The starting design is a nanobody (VHH) of 112 residues, set against a DUF3658 domain-containing protein from Variovorax. Nothing here rests on measurement: every structure and every effect on binding is a prediction. Residues are numbered sequentially along each chain, rather than by an antibody scheme.

Target sequence: MPRRCKVFGRIWPEADVHPGHASWGFRTMTDNDTFDTELSPAEREQVARLPESDLALIDAALLSQVTGQWRKVARVVGMAMLSMPDHTEDVPDAFFARRVALLVESGRLESQGDLRRMRFSEVRWRSA

Starting design: EVQLVESGGGLVQAGGSLRLSCVASGITDDDSIVAWYRQPPGNERDWVATIFGDIAKLADSVKGRFTVSRDNAKNTLYLQMNSLEPEDTATYYCWDFDNNIWGQGTLVTVSS

Folding the sequences together gives this model.
């Protein structure tokens, strides 16, 4: 199994830092060339193995964090991940973000902004 | 702009304790999701703990030895580390998940 961030499921890319190089300040540059919804090859294999019961738990956790007010997708994702049982703690935040996009596509949620960038998009319950 | 600054790292003998602080400045939410990560020398960064309000989760490797707390009046997240082991040697980072902001880290060295 590849090493993972347990709560958010993301493997933090090792910075391209040579031994003895003391440039942590280089890491303050955003390396956001990819969308928040992208999965690494290892992450894709992991989520492909999730049973439907775990998908239902993830969707339920996400929906429980949505209100009638616009809320940042990042907050919805982070709160859902915190509410999940331990056996799903390795599921990456990118997969949760993909599930949000699916819930919008299915008509459950309204969205604004770019759903591929969870800190630049918002969701709420669809108005009746 | 939100900035995070870690402090409290240092050299400590195995079995000892340290308390790390992560001070947030700038415009912050009192209820941001904030986490501790650590990067052992030559290894990938590992998740340590996450806190939101009164909800806290810790990695299995540190449960029972570490606790996480926050003081909203000081905009400070704490990591209390007890019963330290040499395997806890790492640079410790705090991360504001809501804003995707990392601190610069504080080095903890645990000697045997």
């Amino acid at each position: 199994m590849p090493r993972r961030c347990k709560v958010f499921g993301r493997i933090w890319p090792e910075a391209d830092v040579h031994p003895g190089h003391a440039s942590w300040g280089f890491r303050t540059m955003t390396d956001n060339d990819t969308f928040d919804t992208e999965l690494s090859p290892a992450e894709r294999e992991q989520v492909a193995r999730l049973p439907e019961s775990d998908l239902a738990l993830i969707d339920a956790a996400l929906l429980s964090q949505v209100t009638g007010q616009w809320r940042k997708v990042a907050r919805v994702v982070g709160m859902a991940m915190l509410s999940m049982p331990d056996h799903t703690e390795d599921v990456p935040d990118a997969f949760f973000a993909r599930r949000v996009a699916l819930l919008v596509e299915s008509g459950r949620l309204e969205s604004q902004g770019d759903l591929r960038r969870m800190r630049f998009s918002e969701v709420r319950w669809r108005s009746a | 702009e939100v900035q995070l600054v870690e402090s409290g790292g240092g050299l400590v003998q195995a079995g000892g304790s340290l308390r790390l602080s992560c001070v947030a400045s700038g415009i912050t939410d009192d209820d941001s999701i904030v986490a501790w990560y650590r990067q052992p020398p030559g290894n990938e960064r590992d998740w340590v703990a996450t806190i939101f309000g009164d909800i806290a989760k810790l990695a299995d490797s540190v449960k029972g030895r570490f606790t996480v707390s926050r003081d909203n009046a000081k905009n400070t997240l704490y990591l209390q580390m007890n019963s330290l082991e040499p395997e806890d040697t790492a640079t410790y980072y705090c991360w504001d998940f809501d804003n995707n902001i990392w601190g610069q880290g504080t080095l903890v060295t645990v000697s045997s």

The nanobody sits against a helical stretch of the target and the loops around it. Its Asp29 and Asp31 in CDR1 and Asp98 in CDR3 form salt bridges with target Arg75, while its Ile33, Thr50, Phe52 and Phe97 cover a largely nonpolar surface that includes target Phe8, Gly78, Met79 and Leu82. The framework also takes part, with binder Tyr37 and Trp47 resting on target Cys5 and Val7. Each round mutates the current lead, initially this design, and is judged against it.

## Round 1: I33V+N100D

Binder Ile33, in CDR1, lies against target Gly78, Met79 and Leu82, and Asn100, in CDR3, against target Arg119. The short version for I33V+N100D: much worse predicted binding. No reliable complex emerges. Valine may leave a gap over the helix, or aspartate may be a poor substitute for a neutral amide, but the two effects cannot be separated.

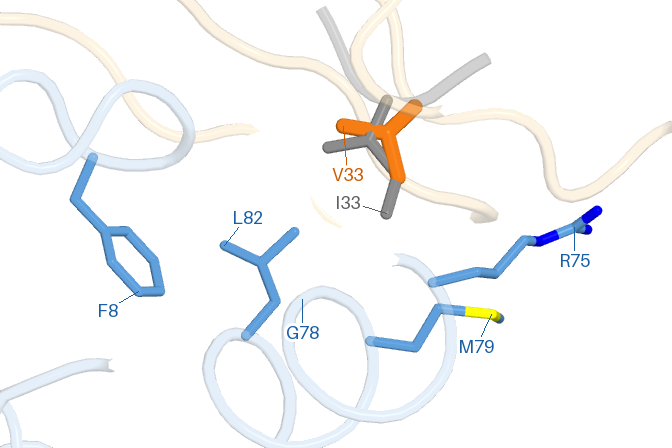
I33V near target Gly78, Met79 and Leu82, with the old side chain gray, the new one orange and target residues blue. Each close-up shows one of several predicted models, with close polar atoms joined by dashes; a bond that most other predictions lack is treated as absent in the text.

## Round 2: N99D

Asn99, in the binder's CDR3, only grazes target Arg119. By the model's reckoning, the N99D variant is a weaker binder than the current lead. Asp99 forms a salt bridge with target Lys72, and the nanobody shifts. An exposed ion pair often gains little over contact with water, and this one may not repay the rearrangement.

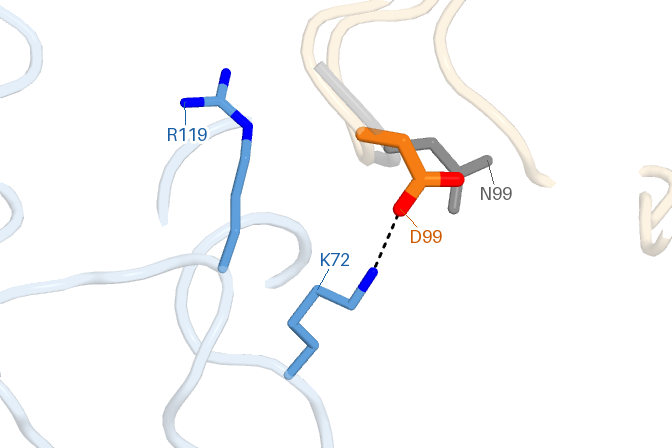
N99D with target Lys72 and Arg119.

## Round 3: S32R+K57Y

Binder Ser32, in CDR1, brushes target Arg75, and Lys57, in CDR2, hydrogen-bonds to the backbone of target Met84. With S32R+K57Y, predicted binding comes out far weaker than for the current lead. The model cannot place the variant with confidence. Arginine could be repelled by target Arg75, and tyrosine may fail to reproduce the lysine's hydrogen bond; either might be responsible.

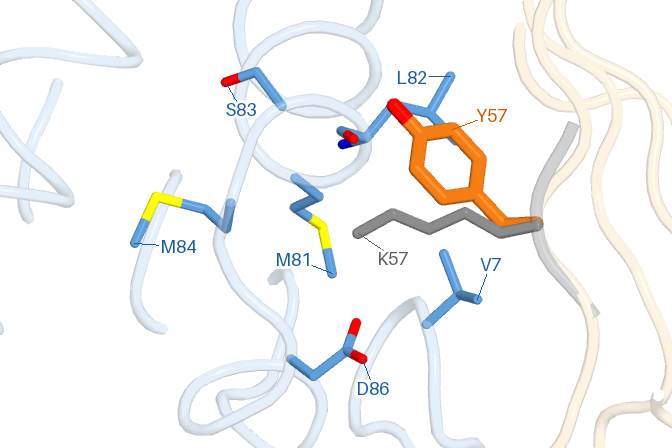
K57Y, laid onto the earlier design's pose, near target Leu82, Ser83 and Met84.

## Round 4: F52L

Phe52, in the binder's CDR2, rests on target Met79 and Leu82. In silico, the F52L variant's affinity is on par with that of the current lead, which is retained. Leucine reaches the same residues from a shifted pose, suggesting that an aromatic ring is unnecessary here.

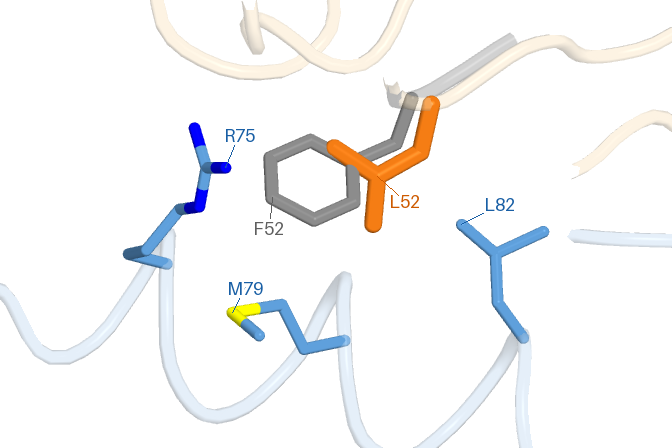
F52L with target Arg75, Met79 and Leu82.

## Round 5: F97D

Binder Phe97, in CDR3, nestles among target Phe8, Ala74, Gly78 and Met118, and its backbone hydrogen-bonds to target Arg119. The F97D variant is predicted to be a much weaker binder than the current lead. Its placement becomes uncertain. Aspartate probably fills too little of this nonpolar site, and burying its charge would be costly.

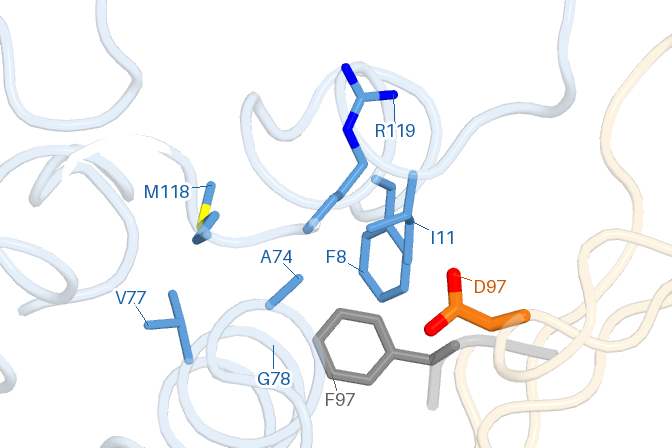
F97D among target Phe8, Ala74, Gly78, Met118 and Arg119.

## Round 6: T50F

Thr50, in the binder's CDR2, touches target Phe8 and Leu82. If the binder is given T50F, it is expected to bind the target less well. No dependable pose is found. Although the neighbors are hydrophobic, the space between them may be too tight for a phenyl ring.

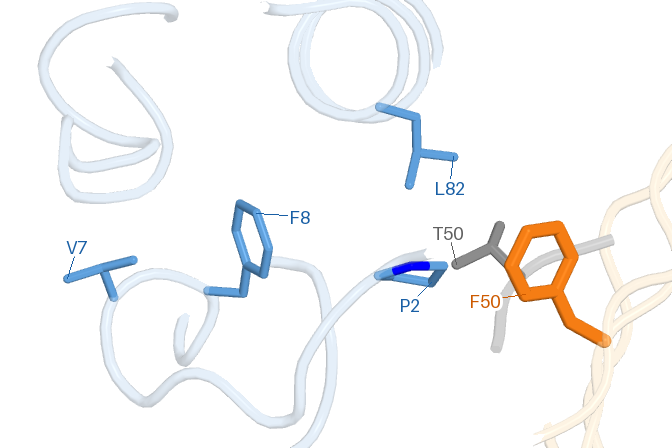
T50F with target Val7, Phe8 and Leu82.

## Round 7: N100F

This round changes only binder Asn100, which leans on target Arg119. The short version for N100F: binding is expected to be far worse. The model settles on no clear binding mode. Aromatic rings can stack on arginine, but this position seems to need the small size, polarity or backbone preferences of asparagine.

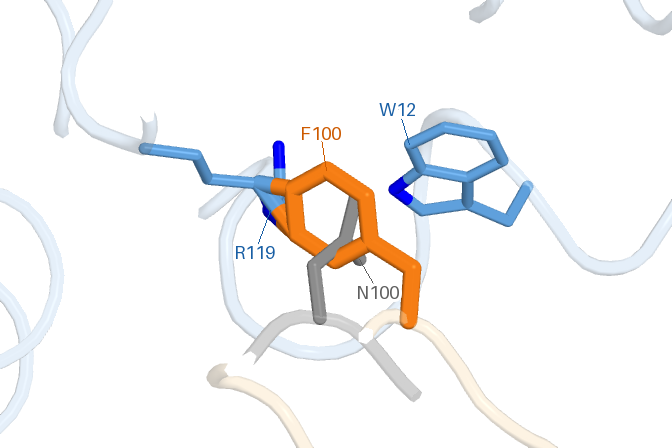
N100F with target Trp12 and Arg119.

## Round 8: V34M

Binder Val34, in CDR1, has no consistent contact with the target. By the model's reckoning, the V34M variant binds more strongly, and it becomes the current lead. Met34 makes no lasting contact either, though the pose shifts. The contacts do not explain the gain; altered packing within the nanobody may reposition CDR1.

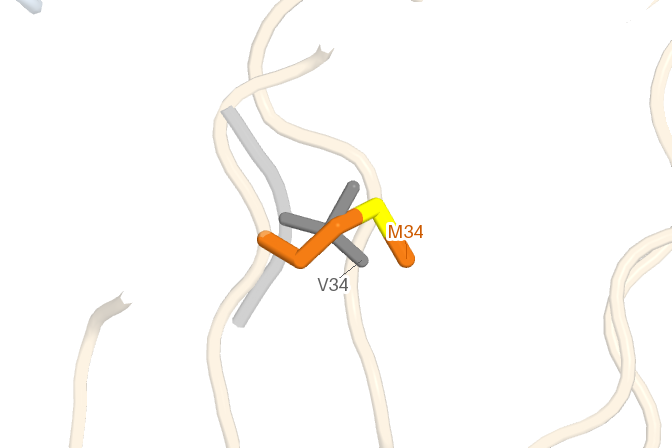
V34M, with no target residue close enough to be drawn.

## Round 9: D54G

Asp54, in the binder's CDR2, also lacks a stable partner on the target. With D54G, computed binding comes out weaker than for the current lead. Gly54 likewise stays clear, but as the nanobody moves, its Asp29 regains a salt bridge with target Arg75 and its Asp60 leaves the like-charged target Glu89. These apparently helpful changes cannot account for the decline, which might reflect a floppier loop.

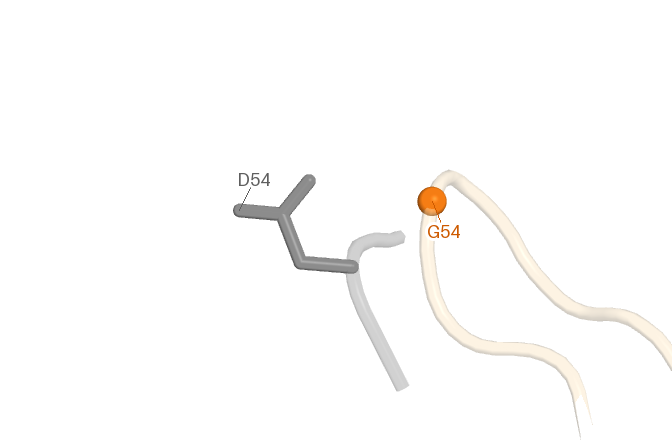
D54G, with no target residue within drawing range.

## Round 10: I33F+N100E

In the current lead, binder Ile33 touches target Phe8 as well as Gly78, Met79 and Leu82, and binder Asn100 still meets target Arg119. In silico, the I33F+N100E variant's affinity declines sharply. No convincing complex results. Phenylalanine may crowd the helix, but the loss of asparagine could be enough by itself.

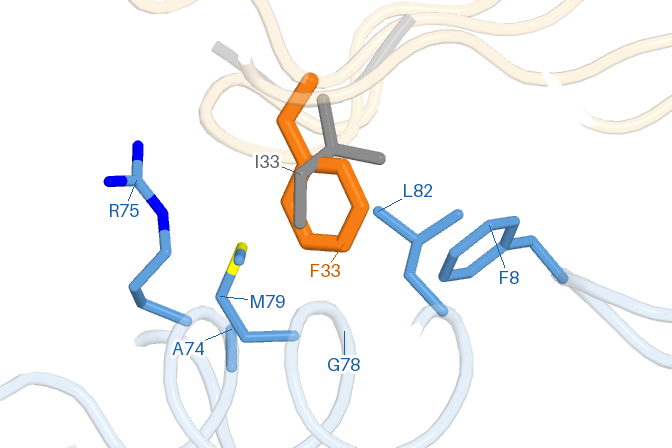
I33F, laid onto the earlier design's pose, near target Phe8, Gly78, Met79 and Leu82.

## Round 11: D98Q+N100L

Both mutations fall in the binder's CDR3, where Asp98 pairs with target Arg75 and Asn100 contacts target Arg119. The D98Q+N100L variant is expected to be a far weaker binder than the current lead. Its pose is unresolved. Glutamine cannot form the salt bridge and leucine removes a polar side chain, so both are plausible causes.

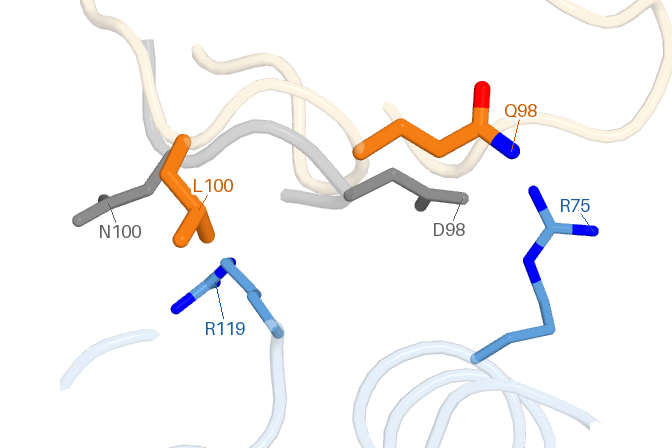
D98Q+N100L, laid onto the earlier design's pose, with target Arg75 and Arg119.

## Round 12: T50I+N100K

Binder Thr50 sits against target Phe8 and Leu82, and binder Asn100 against target Arg119. Given T50I+N100K, the nanobody is predicted to bind much worse. The model offers no trustworthy arrangement. Lysine would bring a positive charge up to the arginine, and isoleucine adds bulk in a possibly cramped spot, though neither is tested alone.

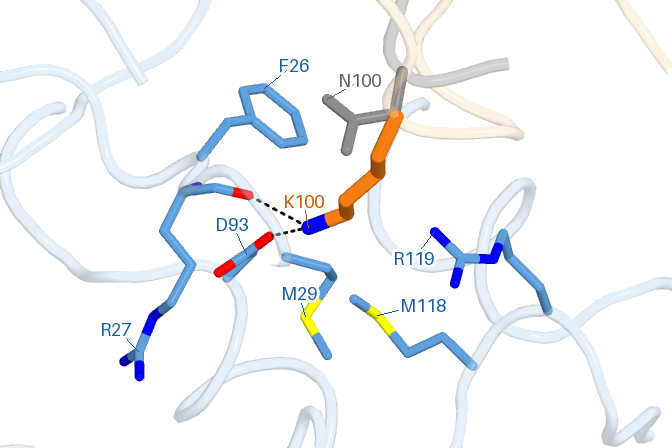
N100K with target Phe26, Asp93, Met118 and Arg119.

## Round 13: F97D+D98L

Binder Phe97 occupies the site around target Ala74, Gly78 and Met118, while its neighbor Asp98 pairs with target Arg75. The short version for F97D+D98L: binding is predicted to be much weaker. The complex is poorly defined. Since F97D alone is highly damaging in the starting design, this round says little about leucine at position 98.

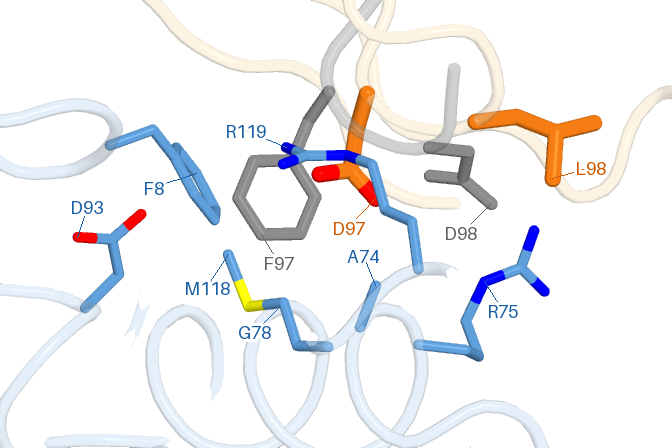
F97D+D98L, laid onto the earlier design's pose, near target Ala74, Arg75, Gly78 and Met118.

## Round 14: F52W

Binder Phe52 still covers target Met79 and Leu82. By the model's reckoning, the F52W variant is a far weaker binder than the current lead. It cannot be positioned reliably. Given that leucine is tolerated, the larger indole ring probably exceeds the room beside the helix.

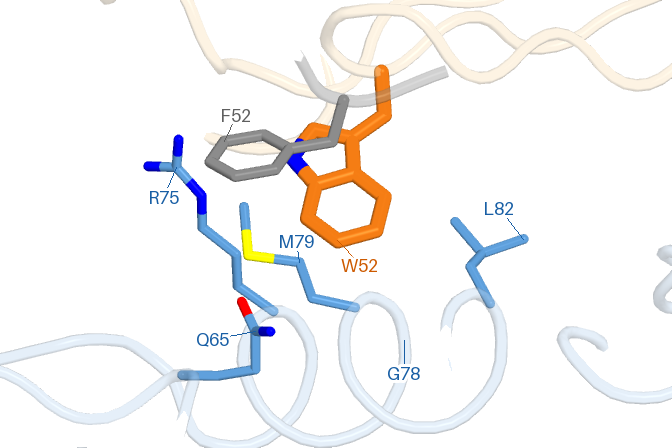
F52W with target Arg75, Gly78, Met79 and Leu82.

## Round 15: F52G

Here the side chain of binder Phe52, which meets target Met79 and Leu82, is removed altogether. With F52G, predicted binding comes out stronger, and the variant becomes the current lead.

Gly52 hardly reaches either residue, but the nanobody resettles. Its Ile55 now meets target Ser83, its Ile33 and Asp29 engage target Arg75, and its Asp60 moves away from target Glu89. The charge changes also appear in round 9, so they are unlikely to be the whole explanation. Taken with leucine and tryptophan, glycine suggests that bulk at position 52 obstructs a better fit for neighboring residues.

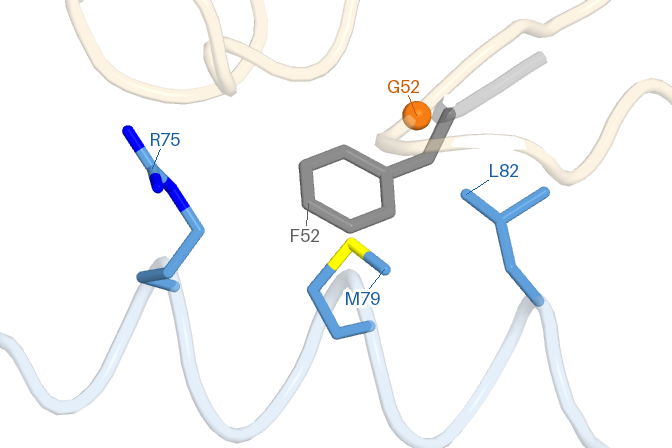
F52G with target Arg75, Met79 and Leu82.

## Round 16: S32P+D98E

Binder Ser32 skims target Arg75, while binder Asp98 forms a salt bridge with that arginine and now a backbone hydrogen bond to target Arg119. In silico, the S32P+D98E variant's affinity improves, making it the current lead.

Glu98 keeps both interactions and adds packing against target Ala74 and Arg75. Pro32 remains marginal to the interface, and binder Ile33 loses contact with the arginine. The longer acid may fit better, and proline may stiffen CDR1, but the gain belongs to the pair.

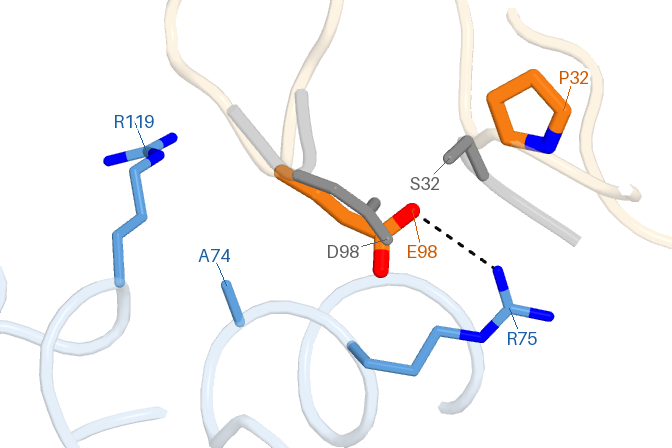
S32P+D98E with target Ala74, Arg75 and Arg119.

## Round 17: F97Q

Binder Phe97 now lies on target Ala74, Gly78 and Met118, with its backbone bonded to target Arg119. The F97Q variant is modelled as a weaker binder than the current lead. Gln97 keeps that bond, touches target Phe26 and hydrogen-bonds to the backbone of target Ala74. The pose shifts, and binder Glu98 trades target Arg75 for Lys72. The new polar contacts apparently do not replace the lost hydrophobic packing.

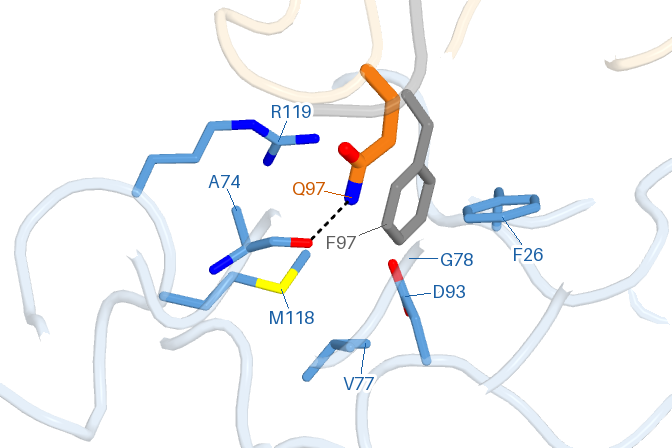
F97Q with target Phe26, Ala74, Gly78, Met118 and Arg119.

## Round 18: F97L

This mutation also replaces binder Phe97, which contacts target Ala74, Gly78, Met118 and Arg119. If the binder is given F97L, it is expected to bind about as well, and the current lead is retained. Leu97 packs against target Trp24, Phe26 and Ala74 and preserves the backbone bond to Arg119. Binder Ile33 returns to target Arg75, and the backbone bond of binder Glu98 moves from target Arg119 to Lys72. Compared with aspartate and glutamine, leucine suggests that hydrophobicity matters more here than aromaticity.

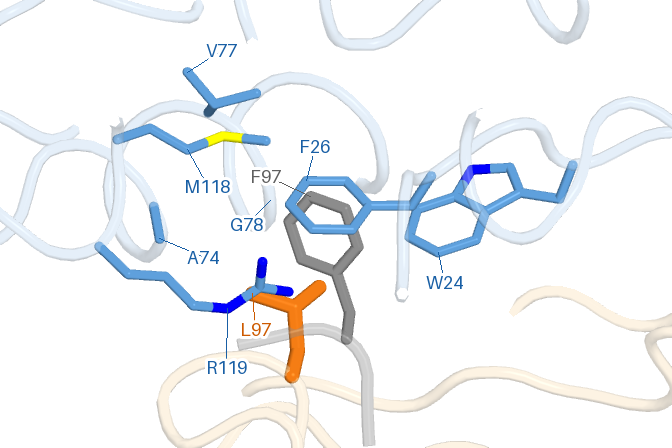
F97L with target Trp24, Phe26, Ala74 and Arg119.

## The final design and the target's preferences

The best design overall comes from round 16 and carries S32P+V34M+F52G+D98E. It is predicted to bind far better than the starting design, through a confidently modelled interface.

Final design: EVQLVESGGGLVQAGGSLRLSCVASGITDDDPIMAWYRQPPGNERDWVATIGGDIAKLADSVKGRFTVSRDNAKNTLYLQMNSLEPEDTATYYCWDFENNIWGQGTLVTVSS

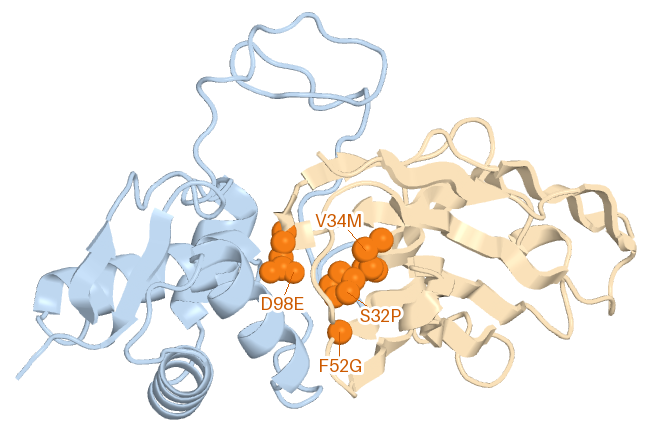
The final complex, with the target pale blue, the binder pale orange and side chains that differ from the start shown as orange spheres.

The predictions favor a binder that combines acidic partners for target Arg75, here Asp31 and Glu98, with closely fitted nonpolar packing. Binder position 97 needs a hydrophobic side chain, phenylalanine or leucine, near target Ala74. Binder Ile33 covers target Gly78 and Met79, while Thr50, Ile55 and Lys57 surround target Leu82, with the lysine also bonding to the backbone of target Met84. Binder Tyr37, Trp47 and Trp95 extend the interface over target Cys5, Val7 and Phe8, although their contribution is untested.

The predictions also favor glycine at binder position 52, methionine at 34, and proline at 32 together with Glu98. Asn100 is best left against target Arg119: every variant replacing it fares much worse, though only phenylalanine is tested alone. The changes to avoid in the binder are a bulky ring at 50, tryptophan at 52, glycine at 54, aspartate at 99, and a polar or acidic side chain at 97.